An exposed tryptophan is the landmark of this site: it sits on a target helix, with a phenylalanine from the same face nearby and a run of polar and glycine-containing loop next to it. The target is a HAD domain-containing protein from an unclassified Dyella, and the sequence shown may be only one domain of it. The binder is a 90-residue, three-helix minibinder. Everything below, structures and binding changes alike, was computed by a model; none of it was measured.

Target sequence: MTPKWPGLRGHPVLFCDVDGVLHHNQSGTFCWLPEFHSILDACPWLDVVLSTNWRTGSRAFLLQQLDMSRAETSHLAERVRDVTGPELSGRYKRHDEIVAFARSRGVHRFVALDDAPFPPTCEWVFRTNPDEGIGGDRCREALEFIQRLLAPA

Starting binder, the first parent sequence: MSSSSNELLSEEDQQDFRIFLQVVNNYLFRKGLKPIPTKPKKVTVSELDKMVAKNGKNFKVVYEQMMKMDPDSEMARQFKRFYDKYMKKR

Structure prediction before any mutation:
Amino acid sequence: MTPKWPGLRGHPVLFCDVDGVLHHNQSGTFCWLPEFHSILDACPWLDVVLSTNWRTGSRAFLLQQLDMSRAETSHLAERVRDVTGPELSGRYKRHDEIVAFARSRGVHRFVALDDAPFPPTCEWVFRTNPDEGIGGDRCREALEFIQRLLAPA
Amino acid sequence: MSSSSNELLSEEDQQDFRIFLQVVNNYLFRKGLKPIPTKPKKVTVSELDKMVAKNGKNFKVVYEQMMKMDPDSEMARQFKRFYDKYMKKR
């Protein structure tokens, strides 16, 4: 019962939601995985922490859902380092879960992709429309956001 | 027979079903099949029974794949409890 996430290694972190980011709303299709994979390939210095309700699944299961178990994409699996938790409550619970994780693990350079409510003063979230996620032009915009805030000097 | 309940699933069962349905939809999408519509509204036992009657083959395939891949996780235990309650033959 102790399958372990590999943990953080000092790289900048993308906190990535699933619902409304990698697929429409709560559909489960993961239709925007090609977009997600392309962002990770464009940003080889970036690691991922999943900020999702799916966190009760094993690492192997979550990587399968992210299509990172195939030979063509398995190079991305090592980039997914952890999941947030525990689940919090309140209007800005997703923001609070990410902040708590970042504080407890010493993450200083990070952004989020998420459709949930965040405080209006939060500058490190690329907030998606849940019907669009990172599809189409949103992928380019999300990539530019990530690069602007986190790309190495 | 109309022995099905119109009662809502418990909050725990609502959450388990929502996640299970999303896993099924990932499988369906990868196969080029139409995903099952997902609802923001809570599900009744009667609605779940209808979905199980319609989709049972795919639910069984996905459940068995999950149990093979990830038998010991908290998610697997949640899915087993949920599947045994609503989806096994009676």

The tryptophan is the target's Trp54 and the phenylalanine its Phe61. In the starting model, the binder's Val23 (helix 1) packed on both, and so did Met75 (helix 3), while Met66 and Met69 (helix 2) covered Phe61. The rest of helix 1 ran along the target's loop from His23 to Phe30, using mostly polar side chains. Both chains have residues numbered in the twenties, so watch whose is whose.

The first candidate was Gln22Ala/Asp70His. The binder's Gln22, on helix 1, hydrogen-bonded to the target's Asp19 and to the backbone of Gln26, and packed on Gln26, Gly28 and Trp54. Asp70, in a binder loop, hydrogen-bonded to Ser58 and packed on Ser58 and Phe61. The predicted effect was neutral, so the parent sequence stayed. Ala22 kept only Trp54, but His70 still hydrogen-bonded to Ser58 and touched Phe61. That surviving polar contact may have helped offset the loss at 22, though the pair can't be separated.

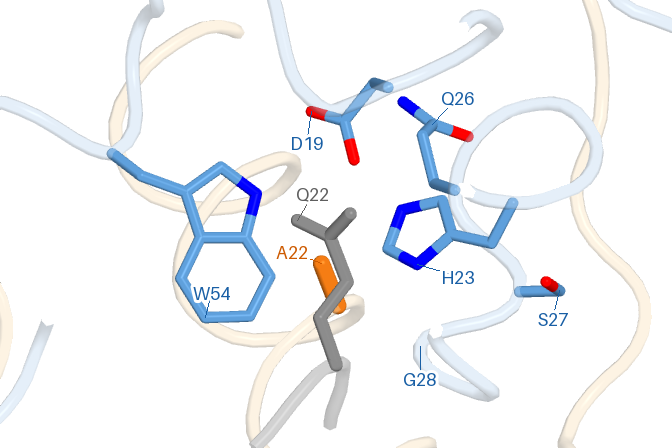
Close-up of Gln22Ala, with the old side chain in gray, the new one in orange and target residues including Asp19, Gln26 and Trp54 in blue. Only one of the repeated predictions is pictured each time, with dashes for its possible hydrogen bonds; a bond that most other predictions lack is treated as absent in the text.

Next came Arg30Leu, also on helix 1. The binder's Arg30 hydrogen-bonded to the backbone of the target's Gln64 and Gln65 and packed on Asp67. Predicted affinity was lower, and the change was dropped. Leu30 had no lasting contact with the target. The likely reason is simple: leucine has neither the charge to suit Asp67 nor any way to hydrogen-bond through its side chain.

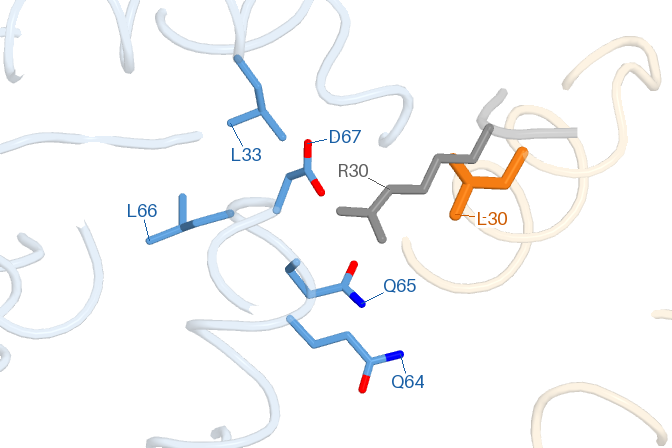
Close-up of Arg30Leu, with the target's Gln64, Gln65 and Asp67 among the residues drawn.

Another candidate paired Gln22His with Arg77Lys. Gln22 had the contacts described above; Arg77, on helix 3, had no steady contact with the target. The pair was computed to be strongly unfavorable, and the parent sequence was kept. The model gave no placement it could trust, so there are no new contacts to interpret and no way to say which change did the harm.

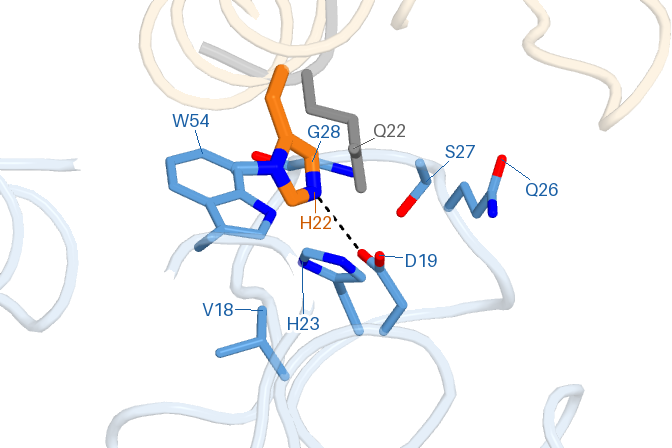
Close-up of Gln22His, with the target's Asp19, His23, Gln26 and Trp54 among the residues drawn.

Met87Ile sat near the end of helix 3, where the binder's Met87 touched nothing on the target. Predicted affinity was higher, and Ile87 was carried into the parent sequence. The new side chain touched nothing either. Elsewhere, the binder's Arg18 now hydrogen-bonded to the target's Gln26 and Ile19 packed on Trp54, while Asn26 lost its contacts with Phe30 and Gln65. The contacts don't show how a residue so far from the interface would produce this gain.

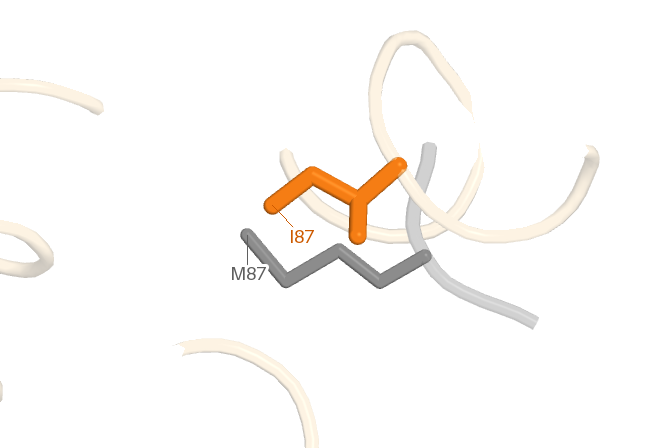
Close-up of Met87Ile, where no target residue is close enough to be drawn.

Then Asn26Lys, in the middle of helix 1. In the new parent sequence, the binder's Asn26 held the target's Gly28 through a backbone-to-backbone hydrogen bond. The predicted effect was negative, and Asn26 stayed. Oddly, Lys26 looked busier: it kept the backbone bond, packed on Phe30 and Gln65, hydrogen-bonded to the backbone of Gln64 and Gln65, and formed a salt bridge with Asp67. Against that, the binder's Arg30 lost its bond to Gln65 and Asp70 lost its packing on Ser58. The contact list alone doesn't account for the result.

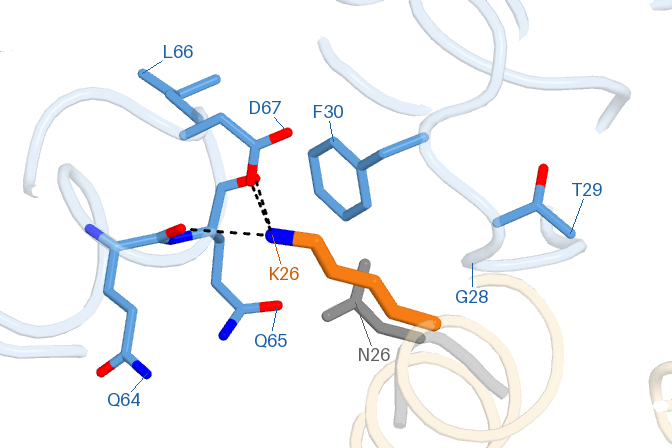
Close-up of Asn26Lys, with the target's Gly28, Phe30, Gln65 and Asp67 among the residues drawn.

Asp70Lys tested the binder loop again, this time alone. Asp70 was hydrogen-bonded to the target's Ser58, both side chain and backbone, and packed on Ser58 and Phe61. The change was computed to be highly unfavorable, and Asp70 was retained. Lys70 merely grazed the target's Met1, and the binder's Ile19 and Gln78 lost their contacts with Trp54 and Thr56. Swapping a negative side chain for a longer, positive one probably cost the Ser58 anchor.

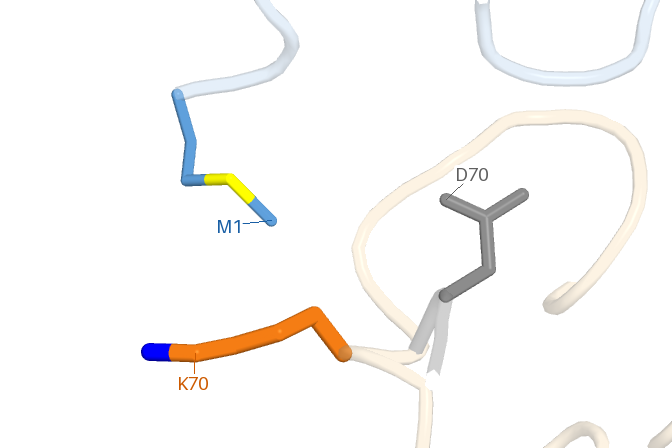
Close-up of Asp70Lys, with the old binder laid onto the new pose and the target's Met1 drawn.

Phe29Thr came next. The binder's Phe29, on helix 1, packed on the target's Thr29 and Cys31. Predicted affinity hardly moved, and Phe29 stayed in the parent sequence. Thr29 of the binder made only slight contact with Thr29 of the target, while Gln22 traded its bond to the Gln26 backbone for one to His23. Apparently the bulk of the aromatic ring wasn't earning much here.

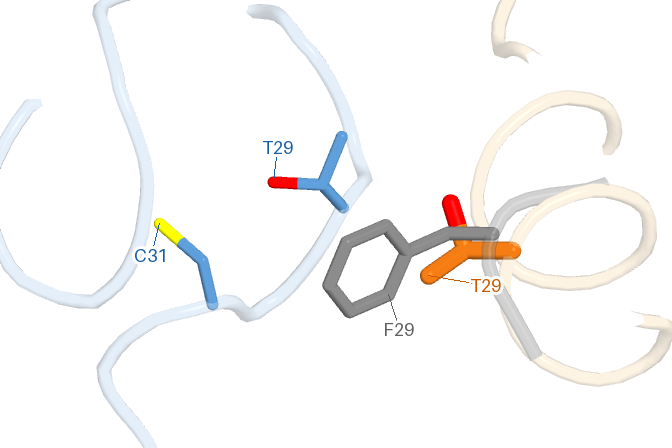
Close-up of Phe29Thr, with the target's Thr29 and Cys31 drawn.

At the same position, Phe29Val replaced the same ring and the same two contacts. This time the predicted effect was positive, and Val29 joined Ile87 in the parent sequence. Val29 packed on the target's Thr29 but not on Cys31, and Gln22 again bonded to His23, giving up Asp19 and the Gln26 backbone. Valine is about the size of threonine but greasier, which may be why it settled better against this spot.

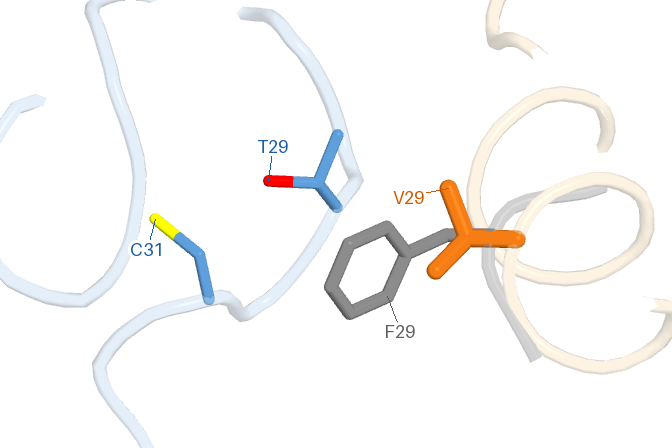
Close-up of Phe29Val, with the target's Thr29 and Cys31 drawn.

The following candidate was Asn26Glu/Glu74Asn. The binder's Asn26 bonded to the target's Gly28 through its backbone and, through its side chain, to Gly28's backbone. Glu74, on helix 3, made a backbone-to-backbone bond with Thr56 and packed on it. Together they were computed to be very unfavorable, and neither was kept. The complex had no dependable placement. A negative side chain at 26 would lie in the neighborhood of the target's Asp67, a plausible problem, but Glu74Asn could equally be to blame.

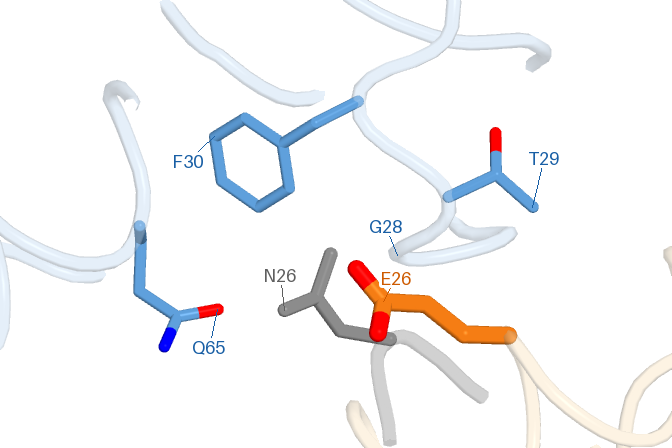
Close-up of Asn26Glu, with the target's Gly28, Thr29, Phe30 and Gln65 drawn.

Asn25Leu was a single change one residue earlier. The binder's Asn25 hydrogen-bonded to the backbone of the target's Ser27 and packed on Gly28. Predicted affinity was lower, so Asn25 remained. Leu25 still packed on Ser27, but the hydrogen bond was gone, as was the neighboring backbone bond between the binder's Asn26 and Gly28. A greasy side chain can't satisfy the exposed loop backbone, which is the probable cost.

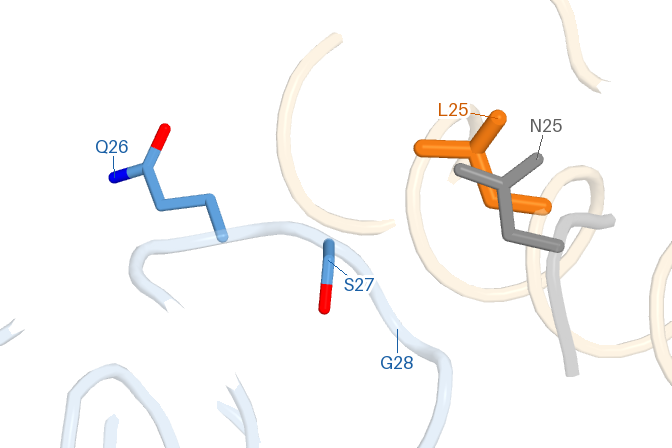
Close-up of Asn25Leu, with the target's Gln26, Ser27 and Gly28 drawn.

Asn25Arg/Gln78Arg revisited that position with a polar replacement. Asn25 had the Ser27 and Gly28 contacts just described; the binder's Gln78, on helix 3, hydrogen-bonded to the target's Thr56 and packed on it. The predicted effect was negative, and by a wide margin, so the parent sequence didn't change. Arg25 actually kept the bond to the Ser27 backbone and packed on Ser27. Arg78 had no steady contact, so the lost Thr56 bond is a reasonable suspect, but the pair doesn't prove it.

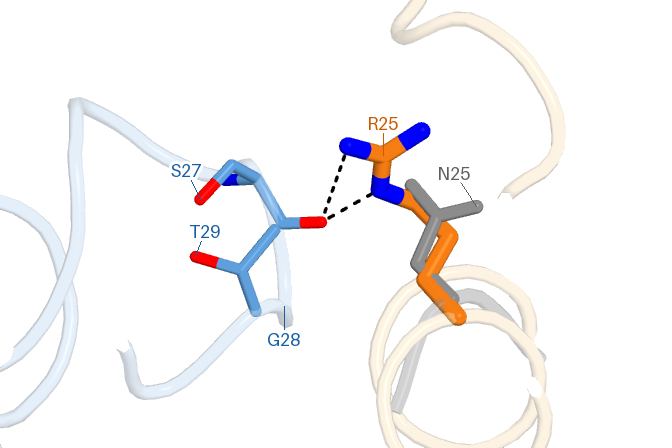
Close-up of Asn25Arg, with the target's Ser27, Gly28 and Thr29 drawn.

Arg18Lys/Arg30Lys made two like-for-like swaps on helix 1. The binder's Arg18 packed on the target's Gln26, and Arg30 hydrogen-bonded to the backbone of Gln64. Predicted affinity was essentially unchanged, and both arginines stayed. Lys18 still packed on Gln26, while Lys30 made only light contact with Gln64. Keeping the positive charge at both positions may be why so little was lost.

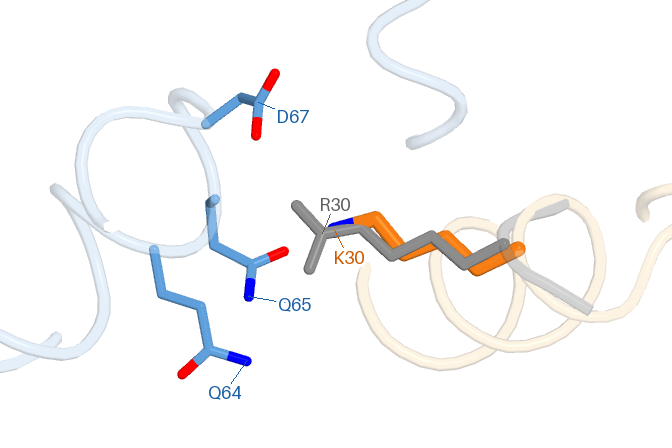
Close-up of Arg30Lys, with the target's Gln64, Gln65 and Asp67 drawn.

In Gln22Ile/Gln78Thr, both old residues were polar. The binder's Gln22 now hydrogen-bonded to the target's His23 and packed on Gln26, Gly28 and Trp54; Gln78 had its bond and packing with Thr56. The pair was computed to be heavily unfavorable and was rejected. Ile22 kept all the packing but lost the hydrogen bond, and Thr78 no longer reached the target. Lost polar contacts on both helices fit the drop, without showing which mattered more.

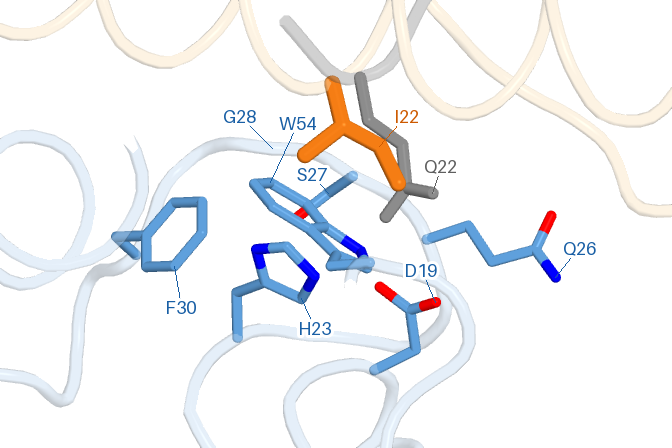
Close-up of Gln22Ile, with the target's His23, Gln26, Gly28 and Trp54 among the residues drawn.

Val29Leu returned to the position where valine had been adopted. The binder's Val29 packed on the target's Thr29. Predicted affinity was lower, and Val29 stayed. Leu29 packed on the same threonine, but nearby contacts disappeared: Asn26's backbone bond to Gly28, Arg30's bond to the Gln64 backbone and Pro35's packing on Thr29. The extra length of leucine may have disturbed the fit of the helix.

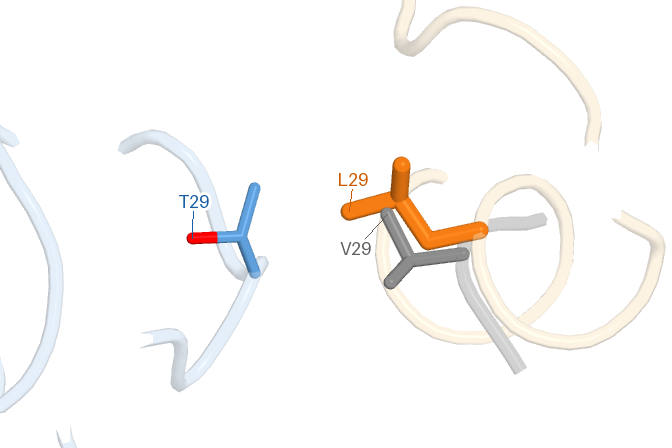
Close-up of Val29Leu, with the target's Thr29 drawn.

Gln22Tyr/Glu74Asn put an aromatic ring at 22. The binder's Gln22 had its His23 bond and its packing on Gln26, Gly28 and Trp54, and Glu74 its backbone bond and packing with Thr56. The predicted effect was strongly negative, and the parent sequence held. Once more the model offered no reliable placement. Tyrosine is much bulkier than glutamine, which could be a problem, but Glu74Asn came along too, so the cause is open.

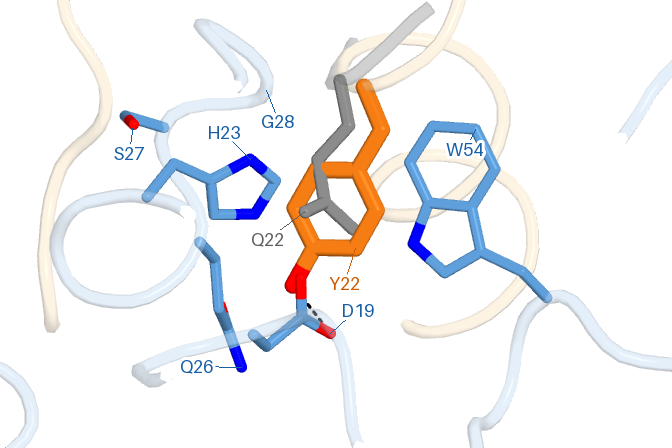
Close-up of Gln22Tyr, with the target's Asp19, His23, Gln26 and Trp54 among the residues drawn.

Gln15Lys/Asn26Arg made two changes on helix 1. The binder's Gln15 touched nothing; Asn26 held Gly28 through its backbone and its side chain. The pair was computed to be favorable, and both changes entered the parent sequence. Lys15 formed a salt bridge with the target's Glu87. Arg26 kept the backbone bond to Gly28, hydrogen-bonded to the backbone of Thr29 and Gln65, packed on Phe30 and Gln65, and formed a salt bridge with Asp67, which Arg30 now did as well. Arginine can form more hydrogen bonds than lysine, which may be why it did better here than Lys26 had.

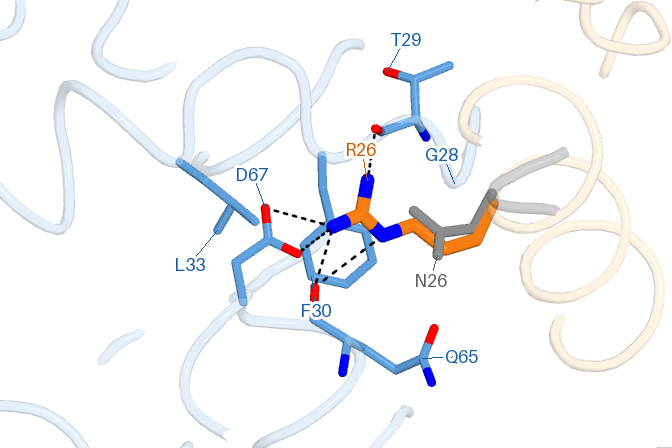
Close-up of Asn26Arg, with the target's Gly28, Phe30, Gln65 and Asp67 among the residues drawn.

Lys15Gln undid one half of that pair. The binder's Lys15 had its salt bridge with the target's Glu87. Predicted affinity stayed about level, and Lys15 was kept. Gln15 had no steady contact, so the salt bridge seems to have added little, as can happen with exposed charges. It also suggests that Asn26Arg supplied most of the previous gain.

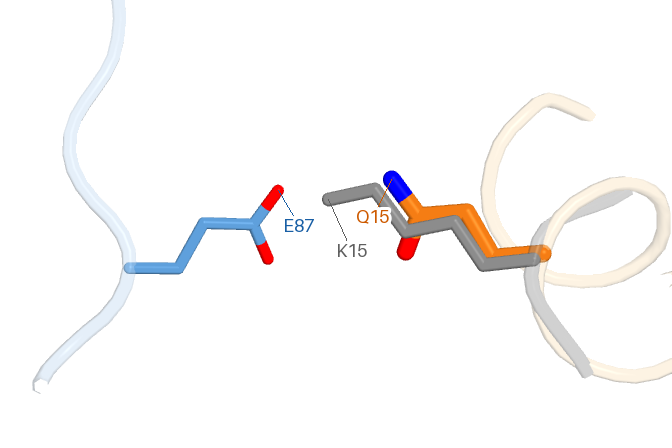
Close-up of Lys15Gln, with the target's Glu87 drawn.

Gln22Arg/Lys39Tyr combined helix 1 with a loop. The binder's Gln22 bonded to the target's His23 and packed on Gln26, Gly28 and Trp54; Lys39 touched nothing. The predicted effect was negative, and neither change was adopted. Arg22 formed a salt bridge with Asp19 and hydrogen-bonded to Gln26, but the His23 bond was lost, along with packing by the binder's Asn25 and Thr38. Tyr39 made no contact. The new contacts look good in isolation and don't explain the drop.

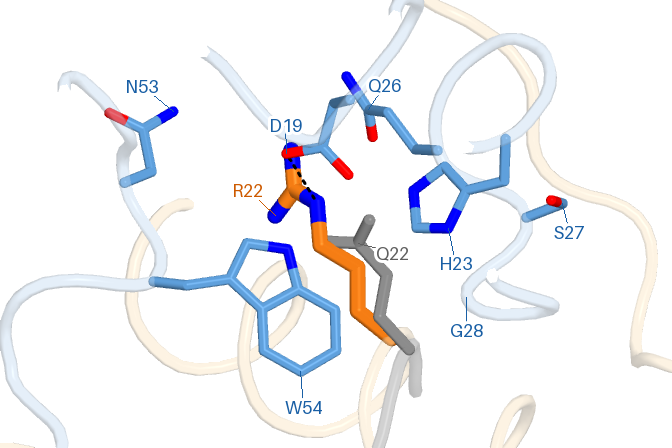
Close-up of Gln22Arg, with the target's Asp19, His23, Gln26 and Trp54 among the residues drawn.

The best design was therefore the parent sequence carrying Gln15Lys/Asn26Arg/Phe29Val/Met87Ile, with predicted affinity far higher than the starting binder's.

Best design: MSSSSNELLSEEDQKDFRIFLQVVNRYLVRKGLKPIPTKPKKVTVSELDKMVAKNGKNFKVVYEQMMKMDPDSEMARQFKRFYDKYIKKR

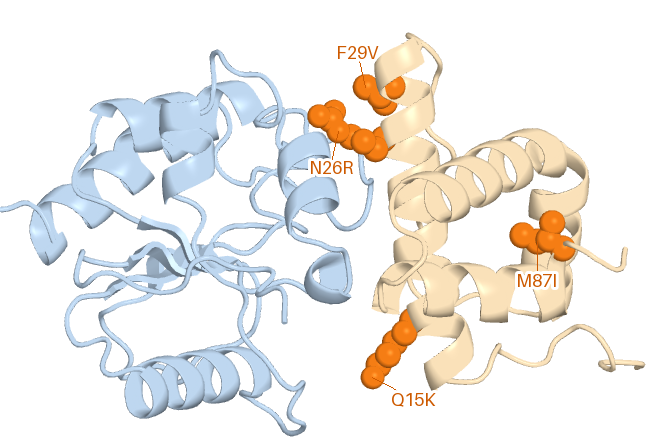
The whole final complex, with the target in pale blue, the binder in pale orange and the side chains that differ from the start shown as orange spheres.

So what does this target want, as far as the predictions go? They favor a mostly polar helix 1 along the loop. At 25, keep asparagine: leucine alone was worse, and arginine failed only in company. At 26, arginine is favored, lying between the target's Phe30, Gln65 and Asp67; lysine was worse despite its charge, so charge alone isn't enough. At 30, keep a positive side chain; leucine lost out, while lysine roughly held level alongside Arg18Lys. At 29, use something small and greasy: valine beat phenylalanine and leucine, and threonine only matched phenylalanine.

Gln22 is the safest choice at its position, but every replacement was tested with a second change, so the evidence is tangled. The alanine pair broke even; the histidine, isoleucine, tyrosine and arginine pairs all lost.

At 70, the predictions favor a side chain that can hydrogen-bond to the target's Ser58. Aspartate does, histidine did in a paired test, and lysine should be avoided. On helix 3, leave Glu74 and Gln78 on Thr56: every candidate that altered either fell sharply, though always with a partner change. Val23, Met66, Met69 and Met75 supply the greasy cover over Trp54 and Phe61; they were never varied, so their importance is inferred from contacts alone. Finally, don't judge a change by its contact count: Lys26 and Arg22 both gained salt bridges in candidates that were predicted to bind less well.